Biochemist: The residue that stands out here is a histidine, the kind HPt domains use to relay phosphoryl groups. The target is an HPt domain-containing protein from Agaricomycetes incertae sedis, possibly just one domain of it.

Target: MFSQSKKKSPQRVPDMIDEETFNQIVELDEDDTHDFSYGMVKAYFTQARSTFDEMEQAFAAKNLLKLSDLGHFLKGSSAALGITRVQKSCERMQHYGKKWDEEAGSALTEEGAMKKIEPLLGKVKGEYGDAEKWLKGWYVDRGVKDED

Starting minibinder: SSFRNALIKTFRFLIKILKEAGVIDDEEADRYIKKVERLLDESDLEEAFDKVIDILDEIGKELPGDYLDHYINLLKLQVEYEEEKYKRRKKRR

Computed backbone of the complex, before any changes:
Amino acid sequence: MFSQSKKKSPQRVPDMIDEETFNQIVELDEDDTHDFSYGMVKAYFTQARSTFDEMEQAFAAKNLLKLSDLGHFLKGSSAALGITRVQKSCERMQHYGKKWDEEAGSALTEEGAMKKIEPLLGKVKGEYGDAEKWLKGWYVDRGVKDED
Amino acid sequence: SSFRNALIKTFRFLIKILKEAGVIDDEEADRYIKKVERLLDESDLEEAFDKVIDILDEIGKELPGDYLDHYINLLKLQVEYEEEKYKRRKKRR
């Protein structure tokens, strides 16, 4: 019988969630209900879903400045909770929306920025989905119910 | 937990962030917390939700830093989430 010979991949979990940052939020909870921290996490879920909808609308309108602002906005919220991959992708969105490719160190045309943003939008939604599952699982493992 | 307790925790989280950023010290943090606790004790609950939103808005306007704006917005969404839960409980009675 092997009961999950834990692979040496706990490091991949820290890459998705900065647990030190997340645990600082959990430390504000006063009991095992985790009502405060989970309330904040649920507020983030609402914010993220709304932001992705706005990003889709901004992308369809080719509104790069709005895409940059939305990326900047979600980057900060993701950083506050330690949601690292979403944070990094939102930072890329922020820069591409300003027609700048930070990794290449070069400017982009409007068309070039749109081409970079299109796959990034799909990527960040996937990263969010993974983080959402991780966070919900964290609370489920501790017996916290999702009342709403 | 009580809805008032959730509002106090929201401010304690903000105060923690401000203290860790070096914007306020321990004494200022204590004063903010006590002021908010007194304010919430003096308000009915529906008034308390509105007051917390107003205070978060004012703090957001006066503090520098893009990350503080995003923390403020997240906290406002948390307050709105708690208010929706409260309103749903009232309707079910």

Structural biologist: Every structure and outcome we discuss is a model's prediction, with nothing measured at the bench. The starting binder has no reliable placement on the target, so we cannot say what its residues touch.

Biochemist: Does A6E + K16R, in the binder's helix 1, weaken binding?

Structural biologist: Yes, it is predicted to. The placement stays uncertain, so no contact explains why.

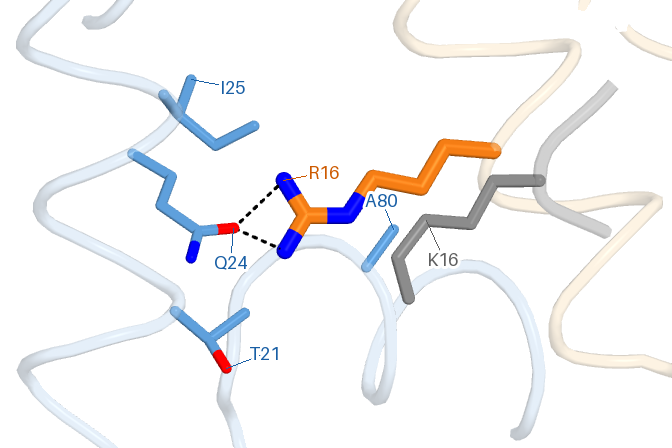
K16R near target Gln24 and Ile25, with the old binder overlaid on the new pose; old side chains are gray, new ones orange and target residues blue. Only one of the repeated predictions is pictured each time, with dashes for its possible hydrogen bonds; some don't hold up in repeat predictions, and the text doesn't count them.

Biochemist: How would binding shift with K9Q + F13L, in the same helix?

Structural biologist: It is expected to weaken. This mutant loses a charge and an aromatic ring, and still has no dependable pose.

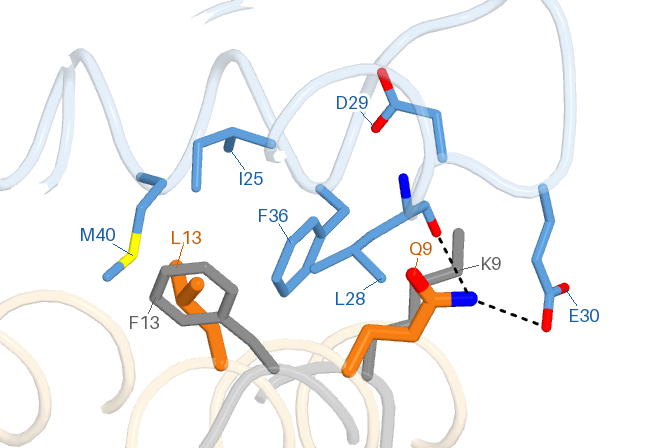
K9Q + F13L with target Ile25, Leu28, Glu30 and Phe36.

Biochemist: Up, down or flat for T10E + Y71W, in helices 1 and 4?

Structural biologist: Down, in the prediction. With the added acid and larger ring, docking remains unresolved.

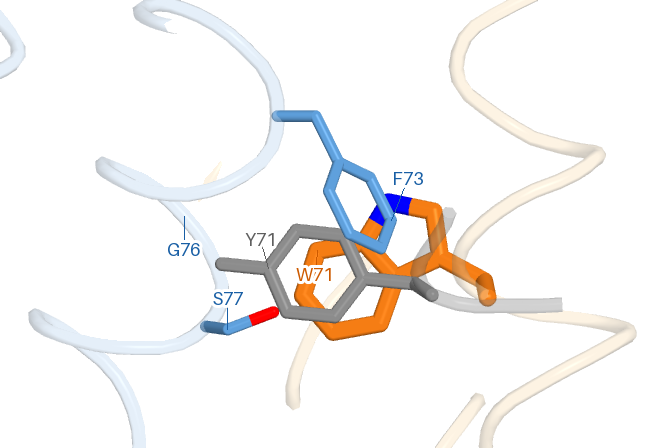
Y71W near target Phe73, Gly76 and Ser77, with the old binder overlaid on the new pose.

Biochemist: Does F13D + L74S, in those same helices, weaken binding?

Structural biologist: The model says yes. Two hydrophobic side chains turn polar, perhaps removing surface suited to burial, but there is no trustworthy pose to check.

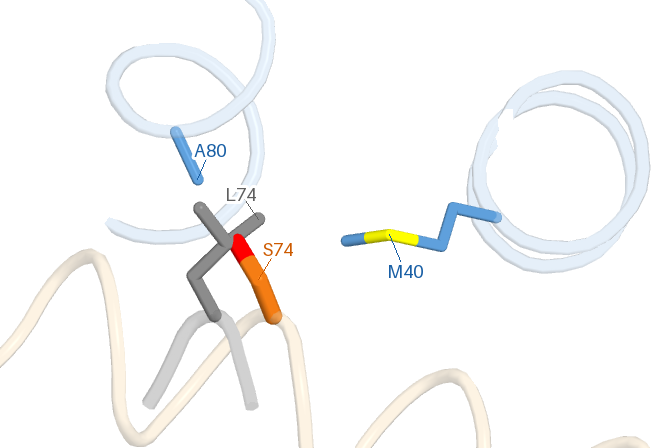
L74S near target Met40 and Ala80, with the old binder overlaid on the new pose.

Biochemist: How would E20Q in helix 1, plus D66E in a loop, shift things?

Structural biologist: Predicted binding hardly moves. Both swaps are conservative, and the binder remains unplaced.

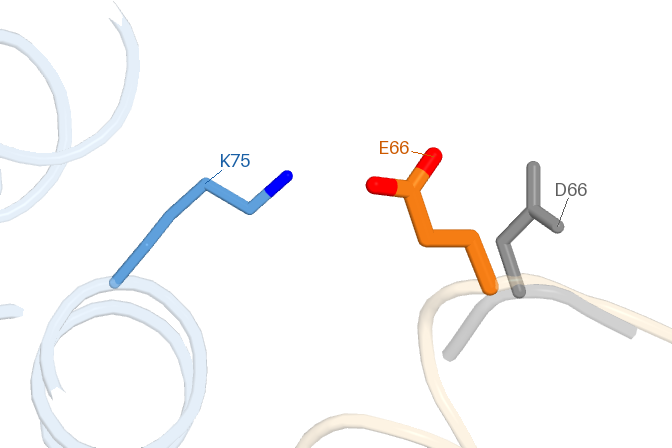
D66E near target Lys75, with the old binder overlaid on the new pose.

Biochemist: Up, down or flat for A6E + Y71M?

Structural biologist: Down, as modelled, and without a settled pose the cause is unclear.

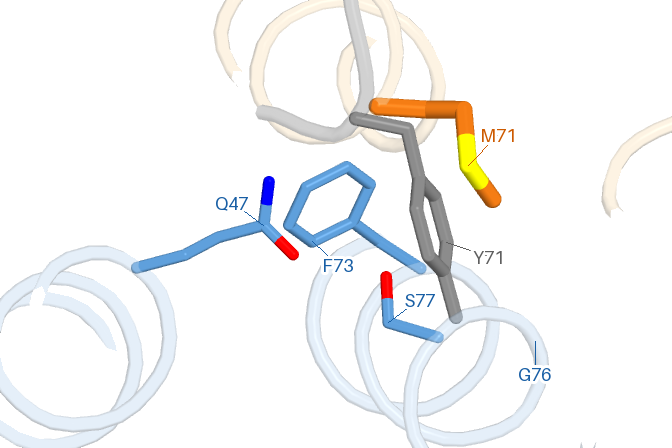
Y71M near target Gln47, Phe73 and Ser77, with the old binder overlaid on the new pose.

Biochemist: Does Y67A + L75E, in the loop and helix 4, weaken binding?

Structural biologist: It is predicted to, again with no reliable contacts to interpret. The starting sequence remains the best design so far.

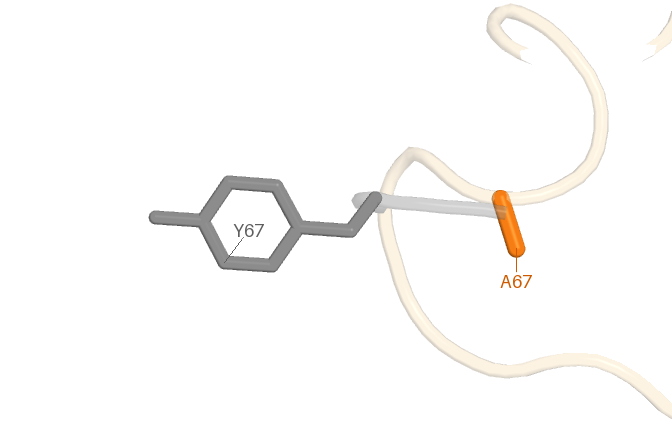
Y67A, with the old binder overlaid on the new pose and no target residue close enough to draw.

Biochemist: How would binding shift with K9Q + Y81L, in helices 1 and 4?

Structural biologist: It is expected to strengthen, and a credible pose appears. Binder Gln9 grazes target Glu30, while Leu81 rests on target Ala43. Leucine may fit that small nonpolar patch better than tyrosine, though neither swap is tested alone. Both carry forward.

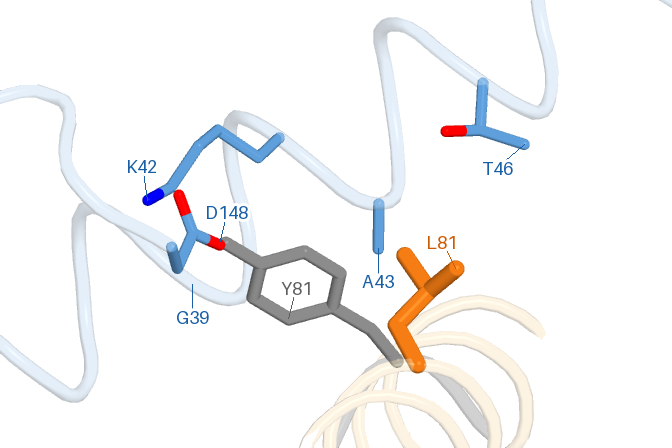
Y81L with target Gly39, Lys42, Ala43 and Thr46.

Biochemist: In helix 4, binder Leu77 lies against target Ala43, Thr46 and Gln47. Binder Gln78 covers target Phe36, Gly39 and Met40, hydrogen-bonding to Phe36's backbone. Up, down or flat for L77T + Q78F?

Structural biologist: Up, by prediction, so both stay. Thr77 keeps target Ala43 and Gln47 and adds a hydrogen bond to the latter. Phe78 gives up glutamine's bond but covers the same nonpolar patch, where glycine plausibly leaves room for a ring. Binder Asn73 also gains contact with target Phe73 and a backbone hydrogen bond to Gln47.

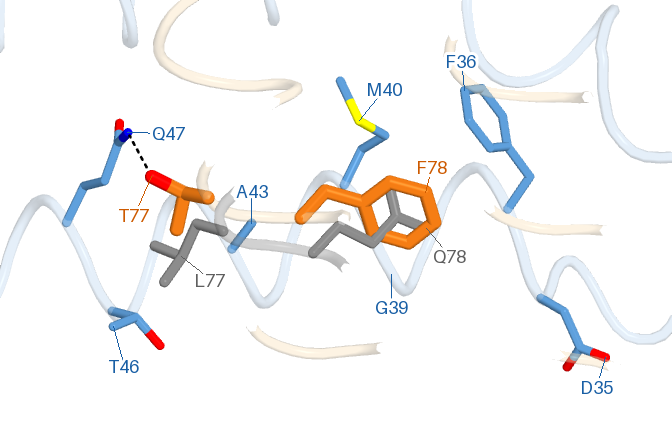
L77T + Q78F with target Phe36, Gly39, Met40, Ala43 and Gln47.

Biochemist: Binder Glu20 has no lasting target contact, while Thr77 has those you just described. Does E20T + T77N weaken binding?

Structural biologist: Yes, sharply in the prediction, and the pose becomes unreliable. Asparagine lacks threonine's methyl group and may sit poorly against target Ala43, but E20T could contribute.

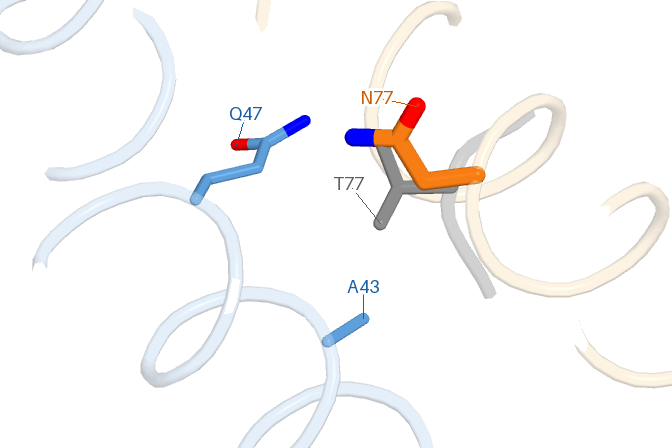
T77N near target Ala43 and Gln47, with the mutant overlaid on the earlier pose.

Biochemist: In the best design so far, Gln9 touches target Glu30 and Phe36 and hydrogen-bonds to the backbone of target Leu28, which binder Lys16 also touches. How would Q9F + K16R shift binding?

Structural biologist: It is expected to weaken greatly. Phe9 contacts all those target residues but cannot make the hydrogen bond, and Arg16 moves to target Gln24. Losing that polar anchor may outweigh the added packing, including a new contact between binder His70 and target Phe73.

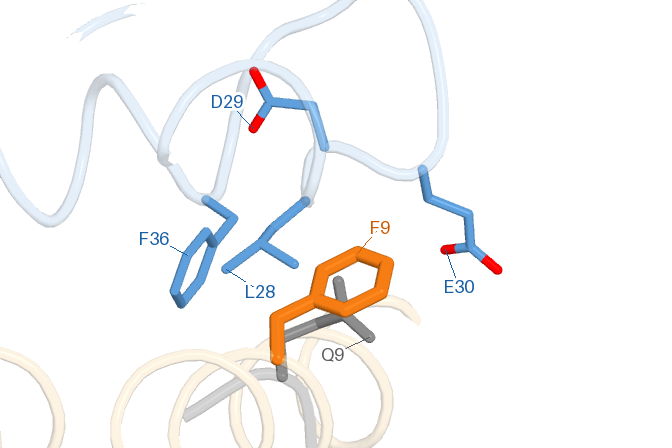
Q9F with target Leu28, Asp29, Glu30 and Phe36.

Biochemist: In helix 1, Ala6 makes no steady contact and Thr10 only brushes target Phe36. Up, down or flat for A6L + T10A?

Structural biologist: Up, by a large predicted margin, and both are kept. Leu6 reaches target Asp35 and Phe36, while Ala10 still just skims Phe36. The binder also gains hydrogen bonds from Ser1's backbone to target Asp35 and from Lys16 to target Gln24's backbone. Leucine probably fills a gap, and alanine may steady the helix.

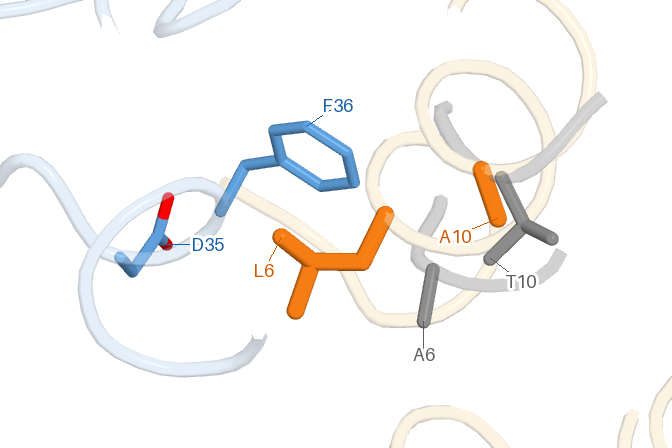
A6L + T10A with target Asp35 and Phe36.

Biochemist: Leu6 now has that packing, and binder Asn73 meets target Gln47 and Phe73. Does L6A + N73F weaken binding?

Structural biologist: Yes, the modelled drop is large. Ala6 loses leucine's contacts, and Ser1's bond to target Asp35 goes. The new ring touches target Phe73, but the backbone bond to Gln47 disappears. Either swap could be responsible, and a new hydrogen bond from binder Glu20 to target Gln24 does not compensate.

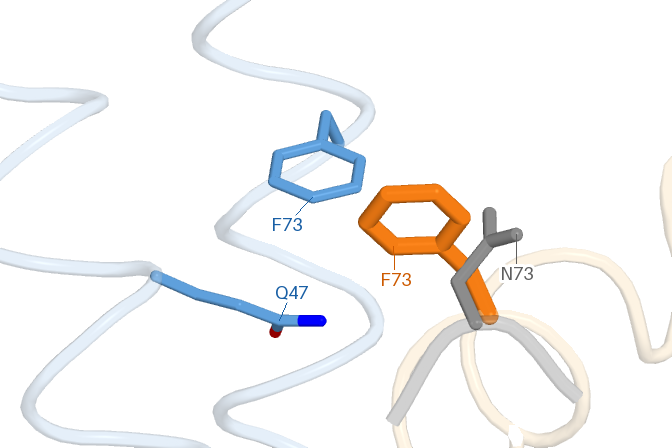
N73F with target Gln47 and Phe73.

Biochemist: In helix 4, His70 sits on target Gly76, and Arg89 forms a salt bridge with target Glu147. How would H70F + R89E shift binding?

Structural biologist: It is expected to stay about level, so neither is adopted. Phe70 keeps Gly76 and reaches the target's His72, but the salt bridge goes and binder Asn73 leaves target Phe73. The changes may cancel, or each may matter little.

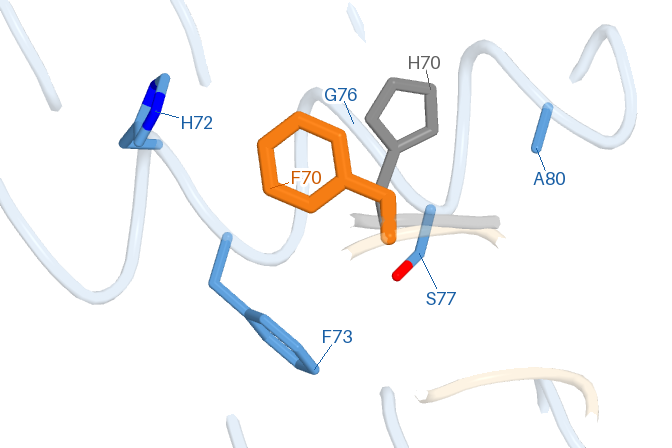
H70F with target His72, Phe73 and Gly76.

Biochemist: Binder Tyr71 leans on target Ala80, and Leu75 on target Met40. Up, down or flat for Y71K + L75M?

Structural biologist: Steeply down, the model says. Lys71 still reaches Ala80, but Met75 hardly meets Met40. A flexible charged chain probably covers alanine less well than a ring, and methionine may pack more loosely than leucine.

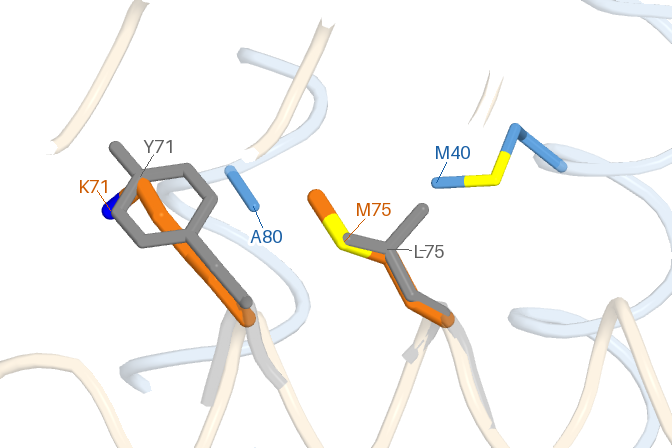
Y71K + L75M with target Met40 and Ala80.

Biochemist: Binder Phe13 nestles among target Ile25, Leu28, Phe36 and Met40, with Tyr71 still on Ala80. Does F13V + Y71L weaken binding?

Structural biologist: Yes, severely in the prediction. Val13 loses target Ile25 and Met40, Leu71 only grazes Met40 and Ala80, and Lys16's bond to target Gln24 goes. Both replacements look too small. Every mutant altering either ring is predicted worse, though always with a second swap.

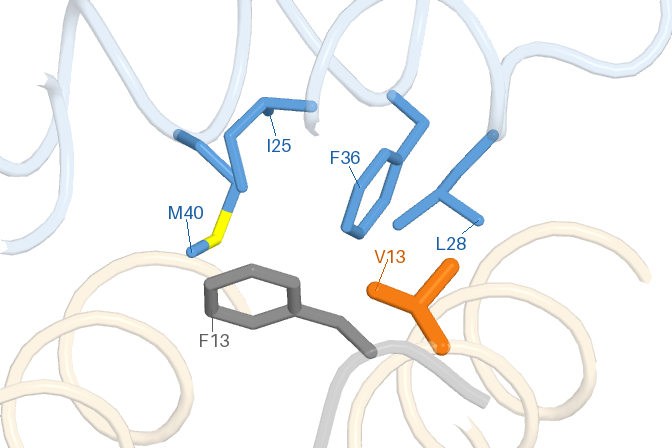
F13V with target Ile25, Leu28, Phe36 and Met40.

Biochemist: Binder Thr77 currently touches target Ala43, Thr46 and Gln47, bonding to Gln47, and Arg89 pairs with target Glu147. How would T77W + R89T shift binding?

Structural biologist: It is expected to weaken drastically, leaving no reliable pose. Losing the salt bridge was tolerated alongside H70F, so the likelier cause is tryptophan crowding the target helix.

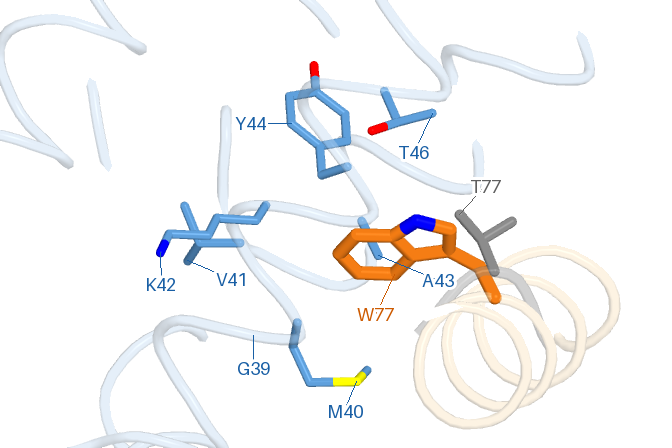
T77W near target Met40, Ala43 and Thr46, with the mutant overlaid on the earlier pose.

Biochemist: Which design is best overall?

Structural biologist: The one carrying A6L + K9Q + T10A + L77T + Q78F + Y81L. It has a confidently modelled interface and far better predicted binding than the start.

Its sequence: SSFRNLLIQAFRFLIKILKEAGVIDDEEADRYIKKVERLLDESDLEEAFDKVIDILDEIGKELPGDYLDHYINLLKTFVELEEEKYKRRKKRR

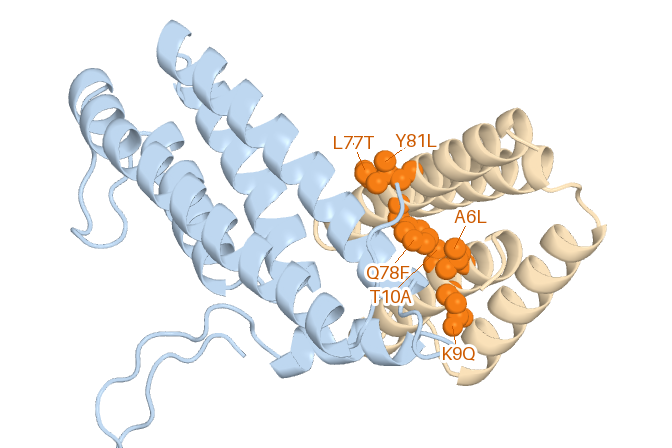
The final complex, with the target pale blue, the binder pale orange and side chains that differ from the start as orange spheres.

Biochemist: So what does this target want from a binder?

Structural biologist: The predictions favor a hydrophobic face built from helices 1 and 4, though paired swaps leave individual contributions uncertain. Binder Leu6, Phe13 and Phe78 surround target Phe36, and the two rings join Leu74 and Leu75 around target Met40. Binder Leu81 covers target Ala43, and Tyr71 covers target Ala80.

Around that core, they favor polar partners: binder Gln9 for target Leu28's backbone, Lys16 for target Gln24 and Glu27, and Asn73's backbone and a compact Thr77 for target Gln47. At the edges, binder Ser1 and Asn5 bond to target Glu30, and Asp66 to target His72, while Arg89's salt bridge may be dispensable.

They argue against shrinking binder positions 6, 13 and 71, making the leucines of the core polar or charged, trading the hydrogen bonds at 9 and 73 for aromatic bulk, and putting asparagine or tryptophan at 77.